User: What surface does this antibody Fv cover on its target, an HTH luxR-type domain-containing protein from unclassified Planctomycetota?

Target: MVFSAKYWDYLKKCWHLTPREIQIAKLVCMGLDNSRIGKKTGISYNTVRAHLVNIFRKMGVKGKAGLILGFIEAIQKTKF

Starting design: VH: QVQLVQSGAEVKKPGSSVKVSCKASGYTYISARMHWVRQAPGQGLEWIGYIFFSNGNTEYNQKFKDKATITADESTNTAYMELSSLRSEDTAVYYCARSFGLDAYWGQGTLVTVSS VL: DIQMTQSPSTLSASVGDRVTITCSASSSVDVLHWYQQKPGKAPKLLIYTADKLQSGVPARFSGSGSGTEFTLTISSLQPDDFATYYCHQSRNGVWTFGQGTKVEVK

Modelled complex:
Amino acid sequence: MVFSAKYWDYLKKCWHLTPREIQIAKLVCMGLDNSRIGKKTGISYNTVRAHLVNIFRKMGVKGKAGLILGFIEAIQKTKF
Amino acid sequence: QVQLVQSGAEVKKPGSSVKVSCKASGYTYISARMHWVRQAPGQGLEWIGYIFFSNGNTEYNQKFKDKATITADESTNTAYMELSSLRSEDTAVYYCARSFGLDAYWGQGTLVTVSS
Amino acid sequence: DIQMTQSPSTLSASVGDRVTITCSASSSVDVLHWYQQKPGKAPKLLIYTADKLQSGVPARFSGSGSGTEFTLTISSLQPDDFATYYCHQSRNGVWTFGQGTKVEVK
Repeated sequence: MVFSAKYWDYLKKCWHLTPREIQIAKLVCMGLDNSRIGKKTGISYNTVRAHLVNIFRKMGVKGKAGLILGFIEAIQKTKF
Repeated sequence: QVQLVQSGAEVKKPGSSVKVSCKASGYTYISARMHWVRQAPGQGLEWIGYIFFSNGNTEYNQKFKDKATITADESTNTAYMELSSLRSEDTAVYYCARSFGLDAYWGQGTLVTVSS
Repeated sequence: DIQMTQSPSTLSASVGDRVTITCSASSSVDVLHWYQQKPGKAPKLLIYTADKLQSGVPARFSGSGSGTEFTLTISSLQPDDFATYYCHQSRNGVWTFGQGTKVEVK
């Protein structure tokens, strides 16, 4: 796991992500593509894509690389 | 340490416009937002809107949608807010505030006075 | 839109008093912050996520609450604590402030 469990609640709060959105973001951080994310979460590819658009908008990033970098920066800034 | 330095006080006539700047020093996080907040004399804090430095996307308080235009120049790490069609009730201190994660850093404020 | 109402609007207190300020939200708030503001100065973050103390803030400040009801407490008021206090929420980057509570010398 790229980040410890305590960071996921913090990251969710940083951008007000829904439970589904943080679940999908976790899988992005594990390197899964949208098809595999959909299989693992039991939702369609298109639904995964819709959630990612919302995550990117909330974080102000253009794609998965930006999502991952934003999470890394937030964790590095935190002083748990 | 992040510091936000705003442009100096402005005195403007009704009907004119003003552009306030806010320069951030230090590292700019990819998901950082620059917010603008207004405080009229003797009044509370009122959120105007924000911009992401990374992609220029904005969000506005509905009250200010036709009053304020927020822009940013990522290369100079500077955000701007332009206020149009100024009226006397636009007299206020205008703050920029940069948020990332659960932290926020505030500029010193810019007094904009609108009088005939 | 979420509405944030603070109580009281003004509070007269003496050094050493225990001060309690409440913030009530019209719907559930996940991320609530408390700010302190002194005349002519920008707001300063005191408490983040309802109950976590910002670095450099004295331990006499504390926060509590969840959902729609939140409290800021100053356990023993000091001269430096006479100021206006705001609760603040962020939802998808949209900020809402309470109307403020001015803590002034009795």

Reply: It covers a largely helical, positively charged face, made of Tyr10 to His16, Arg57 to Val61, and a helix bearing Leu69, Glu73, Ala74 and Lys77. Target residues have no prefix, while H: and L: mark the antibody's heavy and light chains, each numbered sequentially. All structures and outcomes here are computed, and none is confirmed by experiment. Each step is compared with the parent sequence, the best design up to that point.

User: What does H:Tyr105 to Phe do in CDR-H3?

Reply: It ranks level with the parent sequence and is not kept. Phe lacks the hydroxyl that hydrogen-bonds to Lys77 and makes no lasting target contact, so that bond seems to contribute little.

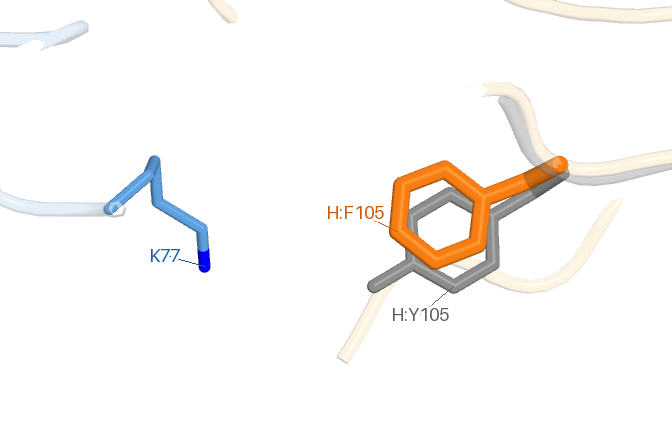
H:Tyr105 to Phe beside Lys77, with the old side chain gray, the new one orange and target residues blue. In every panel, a dashed line is a polar contact in that particular model; the text follows the consensus of the predictions, so the two can differ.

User: What about L:Ser55 to Gln in CDR-L2, with L:Asn92 to Asp in CDR-L3?

Reply: The pair scores above the parent sequence, and both carry forward. Position 92 trades packing on His16 for a salt bridge with Arg57 and packing against Lys58, while L:Arg91 gains a hydrogen bond to His16. L:Gln55 grazes Lys79, where Ser had no stable contact. An acid suits this basic patch, though the step cannot separate the replacements.

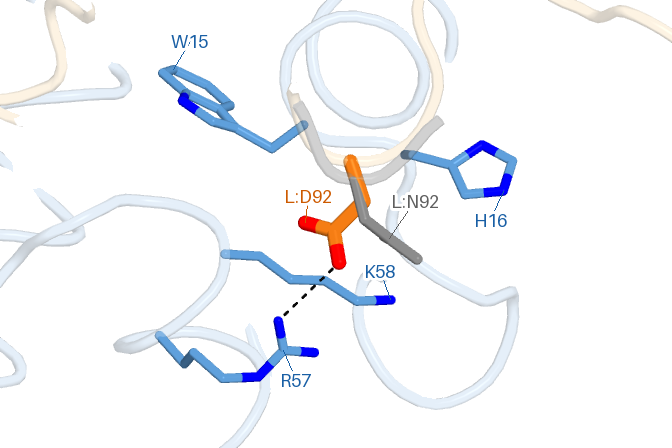
L:Asn92 to Asp, with Trp15, His16, Arg57 and Lys58.

User: And H:Ile30 to Thr in CDR-H1?

Reply: The prediction is about even, so Ile stays. Thr gives up packing on Val61 and Leu69, keeps the backbone hydrogen bond to Glu73, and adds a side-chain bond to it. The polar gain may offset the hydrophobic loss.

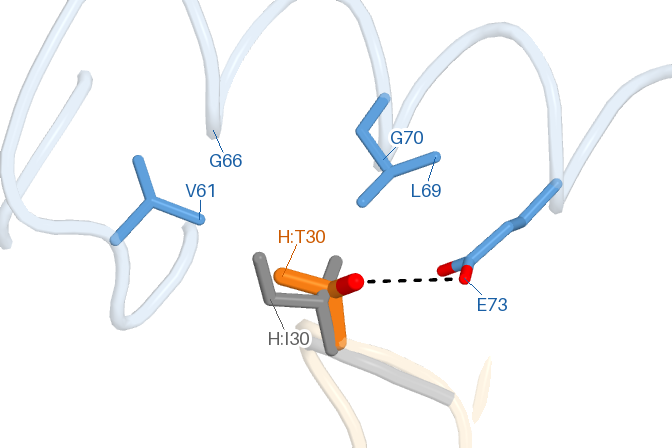
H:Ile30 to Thr, with Val61, Gly66, Leu69, Gly70 and Glu73.

User: Suppose H:Tyr29 to Arg and H:Ser31 to Gln in CDR-H1 accompany L:Asp92 to Ser.

Reply: That design ranks far lower and is discarded. In the parent sequence, H:Tyr29 lies against Glu73 and Lys77, H:Ser31 touches Trp15 and bonds to the Met59 backbone, and L:Asp92 pairs with Arg57. The variant has no reliable predicted placement, so its contacts are unknown and no single replacement can be blamed.

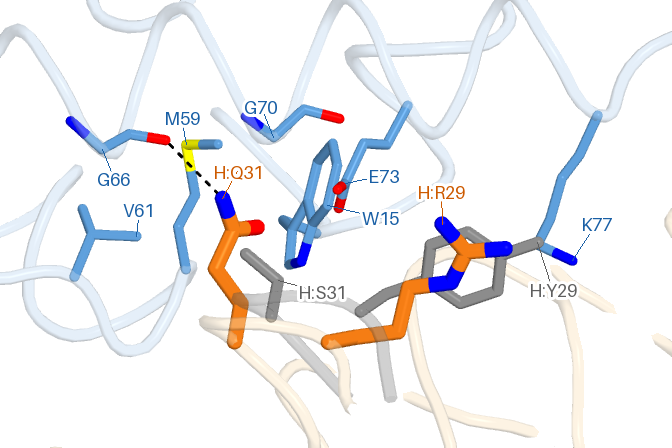
H:Tyr29 to Arg and H:Ser31 to Gln, with Trp15, Met59, Val61, Gly66, Gly70, Glu73 and Lys77.

User: How does H:Asp103 to Ala fare in CDR-H3?

Reply: It is a poorer predicted binder, and Asp remains. Ala loses both the salt bridge and the packing with Lys77, and the bond from L:Arg91 to His16 also disappears. Lys77 appears to favor a negatively charged partner.

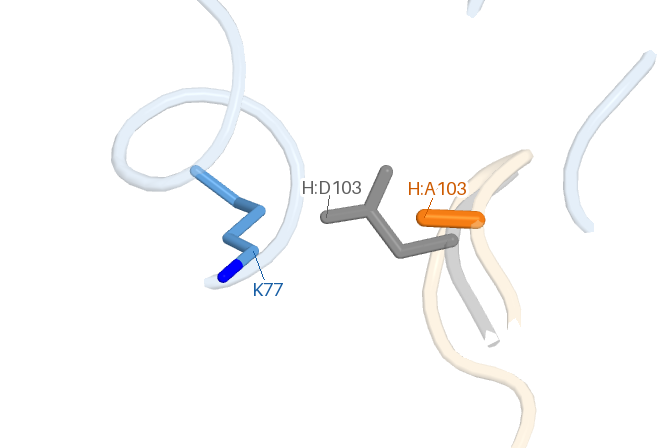
H:Asp103 to Ala, beside Lys77.

User: What happens with L:Arg91 to Asn in CDR-L3?

Reply: It comes out ahead in the prediction and joins the parent sequence. Arg packs against His16 and hydrogen-bonds to it, whereas Asn only brushes it in this model. The contacts do not explain the gain, but removing a positive charge near a basic surface may help.

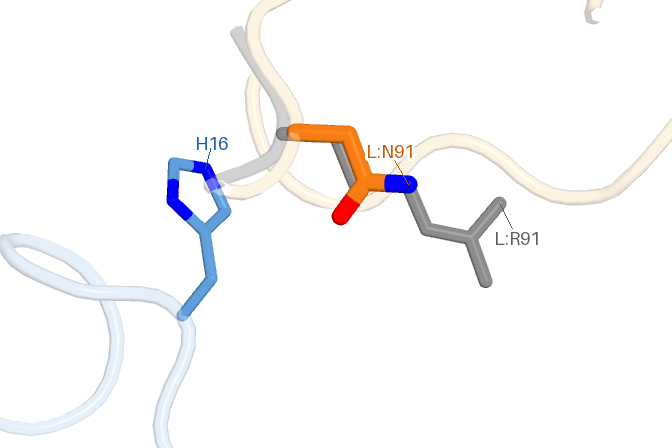
L:Arg91 to Asn, beside His16.

User: And L:Val31 to His in CDR-L1?

Reply: It scores far below the parent sequence, so Val stays. Val sits lightly against Lys13 and His16. His packs on both and hydrogen-bonds to His16 and the Lys13 backbone, and H:Ile30 gains packing on Glu73. However, neighboring L:Asp30 loses its salt bridge with Lys13. The new contacts may come at the cost of a less favorable loop position.

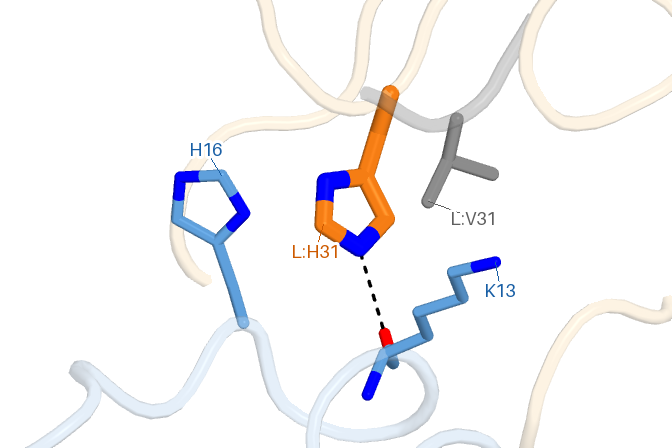
L:Val31 to His, with Lys13 and His16.

User: What does H:Leu102 to Ser do in CDR-H3?

Reply: It ranks much lower and is dropped. Leu rests against Tyr10, Lys13 and Cys14, and with small, polar Ser the prediction finds no dependable docking arrangement. Since this is the only replacement, Leu looks like a hydrophobic anchor.

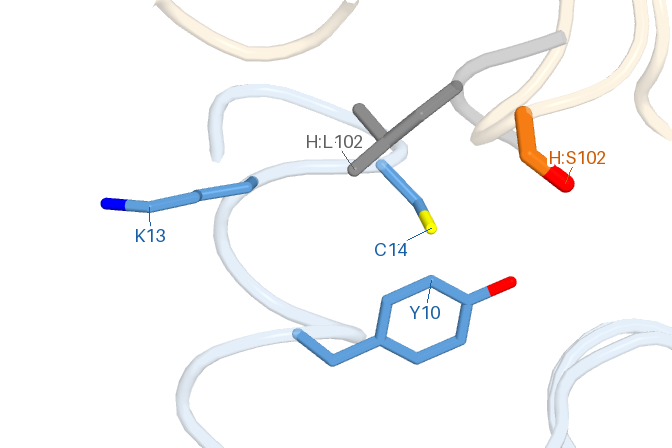
H:Leu102 to Ser, overlaid on the parent sequence's pose, with Tyr10, Lys13 and Cys14.

User: How about H:Phe52 to Trp in CDR-H2, with L:Val31 to Thr?

Reply: The pair comes out far behind in the prediction, and neither is kept. Trp retains Phe's packing on Met59 and Gly60 and extends to Lys58, while Thr presses more closely on Lys13 than Val does. The salt bridge from L:Asp30 to Lys13 vanishes again, a possible shared cause with L:His31, although the bulk of Trp could also be responsible.

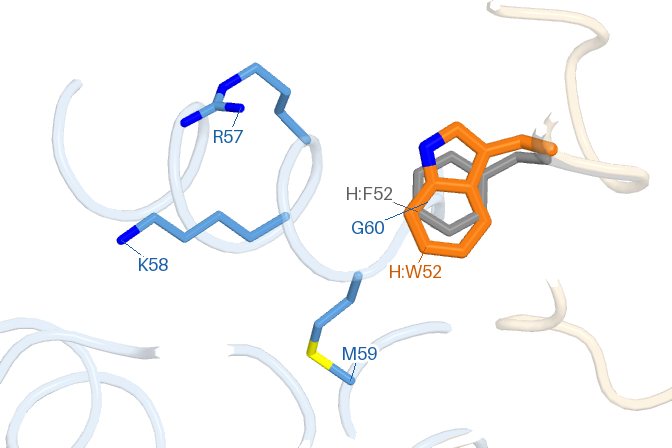
H:Phe52 to Trp, with Arg57, Lys58, Met59 and Gly60.

User: What comes of H:Ile30 to Asp, with L:Ser90 to Ala in CDR-L3?

Reply: This is a much poorer predicted binder, and both are discarded. In the parent sequence, H:Ile30 packs on Val61 and Leu69 and bonds through its backbone to Glu73, while the L:Ser90 backbone bonds to His16. The variant cannot be placed with confidence. Asp would put a negative charge near Glu73 and hydrophobic side chains, which neutral Thr does not, but L:Ala90 may share the blame.

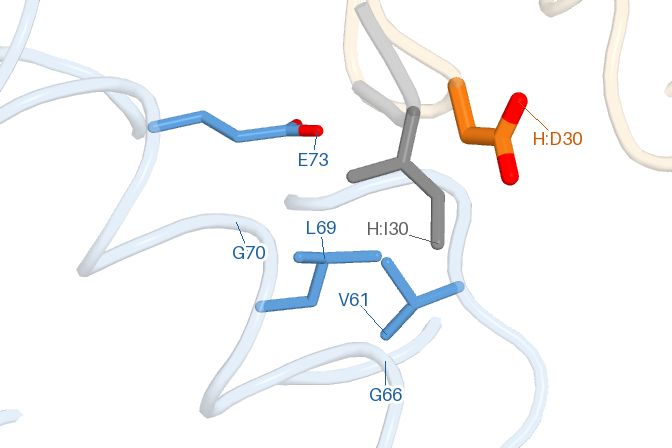
H:Ile30 to Asp, with Val61, Gly66, Leu69, Gly70 and Glu73.

User: What about L:Asp92 to Gln?

Reply: It ranks far below the parent sequence, which keeps Asp. Gln preserves the backbone bond to His16 and the packing on Lys58, and it also packs on His16. The salt bridge with Arg57, though, becomes an ordinary hydrogen bond. Lost charge probably matters, and the extra length may add to the cost.

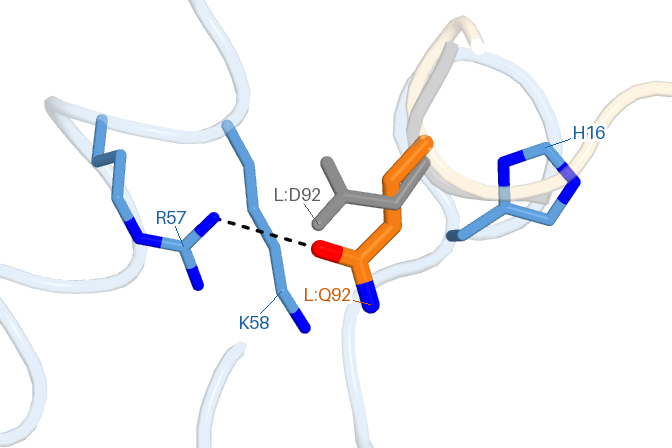
L:Asp92 to Gln, with His16, Arg57 and Lys58.

User: Take H:Tyr27 to His in CDR-H1, H:Tyr105 to Arg, and L:Tyr48 to Gln in the framework.

Reply: Together they make a better predicted binder, and all carry forward. H:His27 keeps the hydrogen bond to Glu73 but not the packing. H:Arg105 gives up a faint contact with Lys77, and position 48 has no persistent target contact either way. Elsewhere, L:Lys52 gains a bond to the Lys79 backbone, and H:Phe100 loses its packing on Trp15. L:Asp30 swaps its Lys13 salt bridge for packing, so losing that bridge is not always costly. The contacts leave the source of the gain unclear.

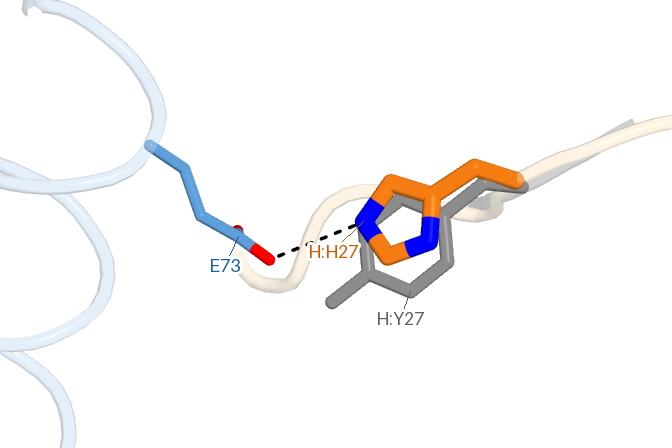
H:Tyr27 to His, beside Glu73.

User: And H:Ala32 to Tyr in CDR-H1?

Reply: It scores above the parent sequence and is kept. Neither side chain has a steady hold on the target, but the neighbors change. H:Ile30 gains packing on Glu73, and H:Ser31 leaves Trp15 to pack on Gly60 and bond to its backbone, while H:His27 loses its bond to Glu73. Tyr may act indirectly by reshaping the loop.

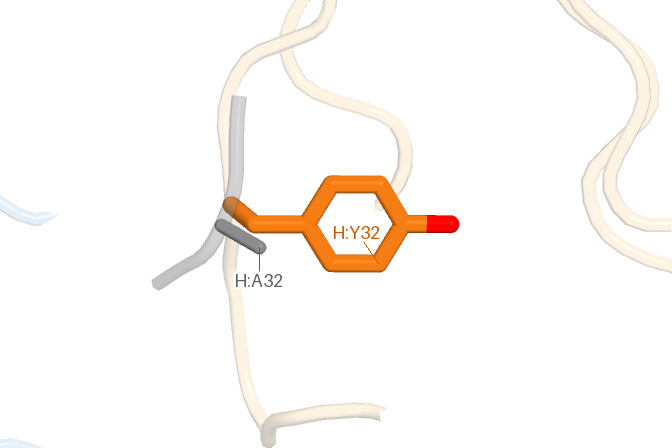
H:Ala32 to Tyr, with no target residue close enough to draw.

User: What do H:Ser31 to Tyr and H:Asp103 to Tyr do together?

Reply: They come out behind in the prediction and are dropped. H:Tyr31 packs on Val61 but forfeits Ser's bonds to the Met59 and Gly60 backbones. H:Tyr103 still lies against Lys77, with a bond to its backbone in place of the salt bridge. H:Phe100 gains Gly70, but H:Ile30 loses Leu69 and Glu73. Either ring could be at fault, since each displaces a short polar side chain from its pairing.

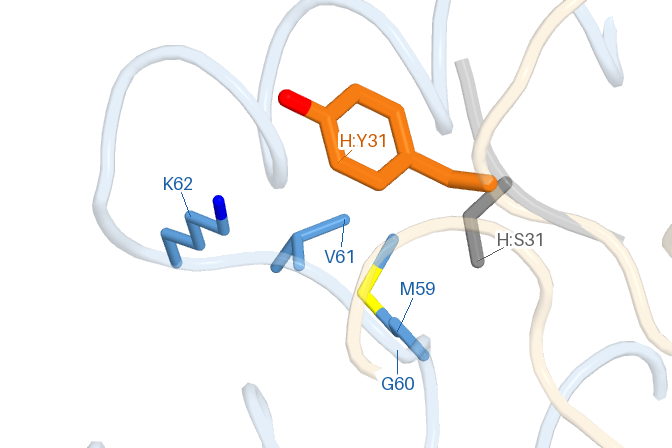
H:Ser31 to Tyr, with Met59, Gly60, Val61 and Lys62.

User: How do L:Asn91 to Leu and L:Asp92 to Asn fare?

Reply: The combination ranks lower and is not adopted. In the current parent sequence, L:Asn91 both packs on His16 and hydrogen-bonds to it, whereas Leu can only pack. L:Asn92 stays against Lys58 but loses the Arg57 salt bridge. Either loss could account for the drop.

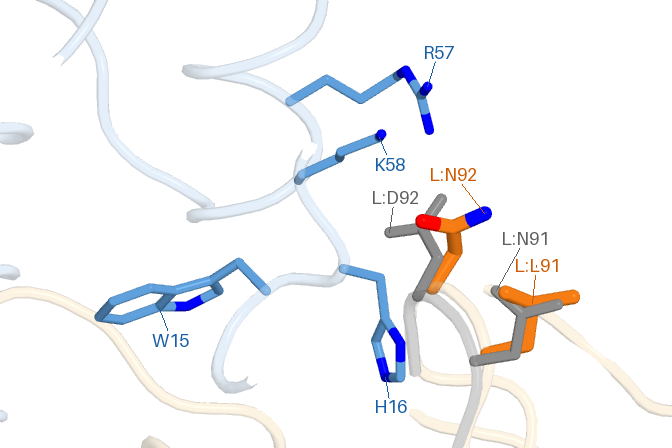
L:Asn91 to Leu and L:Asp92 to Asn, with Trp15, His16, Arg57 and Lys58.

User: And L:Asp92 to Asn alone?

Reply: It also scores below the parent sequence, so Asp stays. Asn packs on His16 and Lys58 but makes no salt bridge with Arg57. Because Asn is nearly the same size as Asp, this points to charge as the useful feature, and the preceding drop need not be due to Leu.

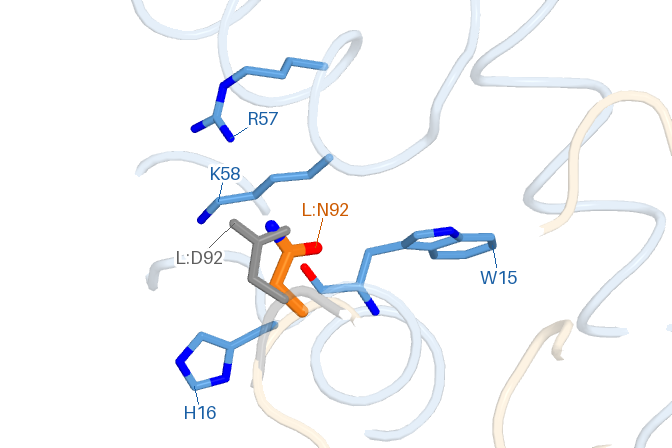
L:Asp92 to Asn, with Trp15, His16, Arg57 and Lys58.

User: Which design is best overall?

Reply: The one reached with H:Ala32 to Tyr ranks far higher than the start and has a confidently predicted interface. It also carries H:Tyr27 to His, H:Tyr105 to Arg, L:Tyr48 to Gln, L:Ser55 to Gln, L:Arg91 to Asn and L:Asn92 to Asp.

Final design: VH: QVQLVQSGAEVKKPGSSVKVSCKASGHTYISYRMHWVRQAPGQGLEWIGYIFFSNGNTEYNQKFKDKATITADESTNTAYMELSSLRSEDTAVYYCARSFGLDARWGQGTLVTVSS VL: DIQMTQSPSTLSASVGDRVTITCSASSSVDVLHWYQQKPGKAPKLLIQTADKLQQGVPARFSGSGSGTEFTLTISSLQPDDFATYYCHQSNDGVWTFGQGTKVEVK

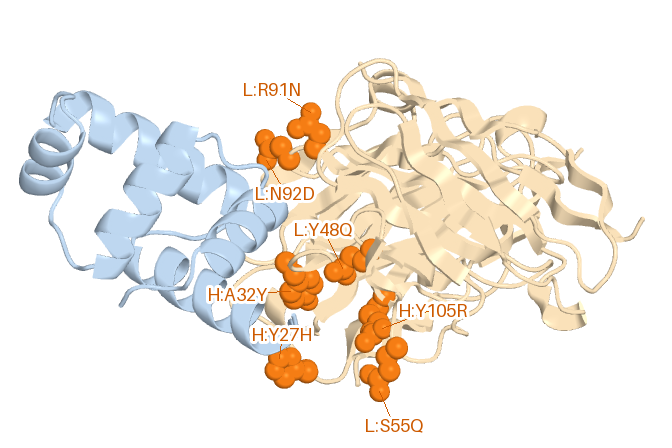
The whole final complex, with the target pale blue, the binder pale orange and side chains that differ from the start as orange spheres.

User: What does this target want from a binder?

Reply: The predictions favor acids facing its basic residues, with L:Asp92 at Arg57 and H:Asp103 at Lys77, and a hydrophobic H:Leu102 against Tyr10, Lys13 and Cys14. They also favor neutral Asn over Arg at L:91 beside His16, Tyr over Ala at H:32, and Val over His at L:31. Ile and Thr serve about equally at H:30.

The modelled interface also rests on H:Phe100 against Trp15, Glu73, Ala74 and Lys77, and on H:Tyr29 against Glu73. H:Phe52 covers Met59 and Gly60, while H:Ser31, H:Arg33 and H:Ser54 bond to the backbone from Lys58 to Gly60. None of these is tested alone. H:Arg105 sits near the like charge of Lys77, so its presence is no evidence that Arg helps there.

The predictions argue against neutralizing either key acid or making H:102 small and polar. Less certainly, they disfavor an acid at H:30 and larger side chains at H:31 or H:52. Extra contacts alone do not make a better predicted binder.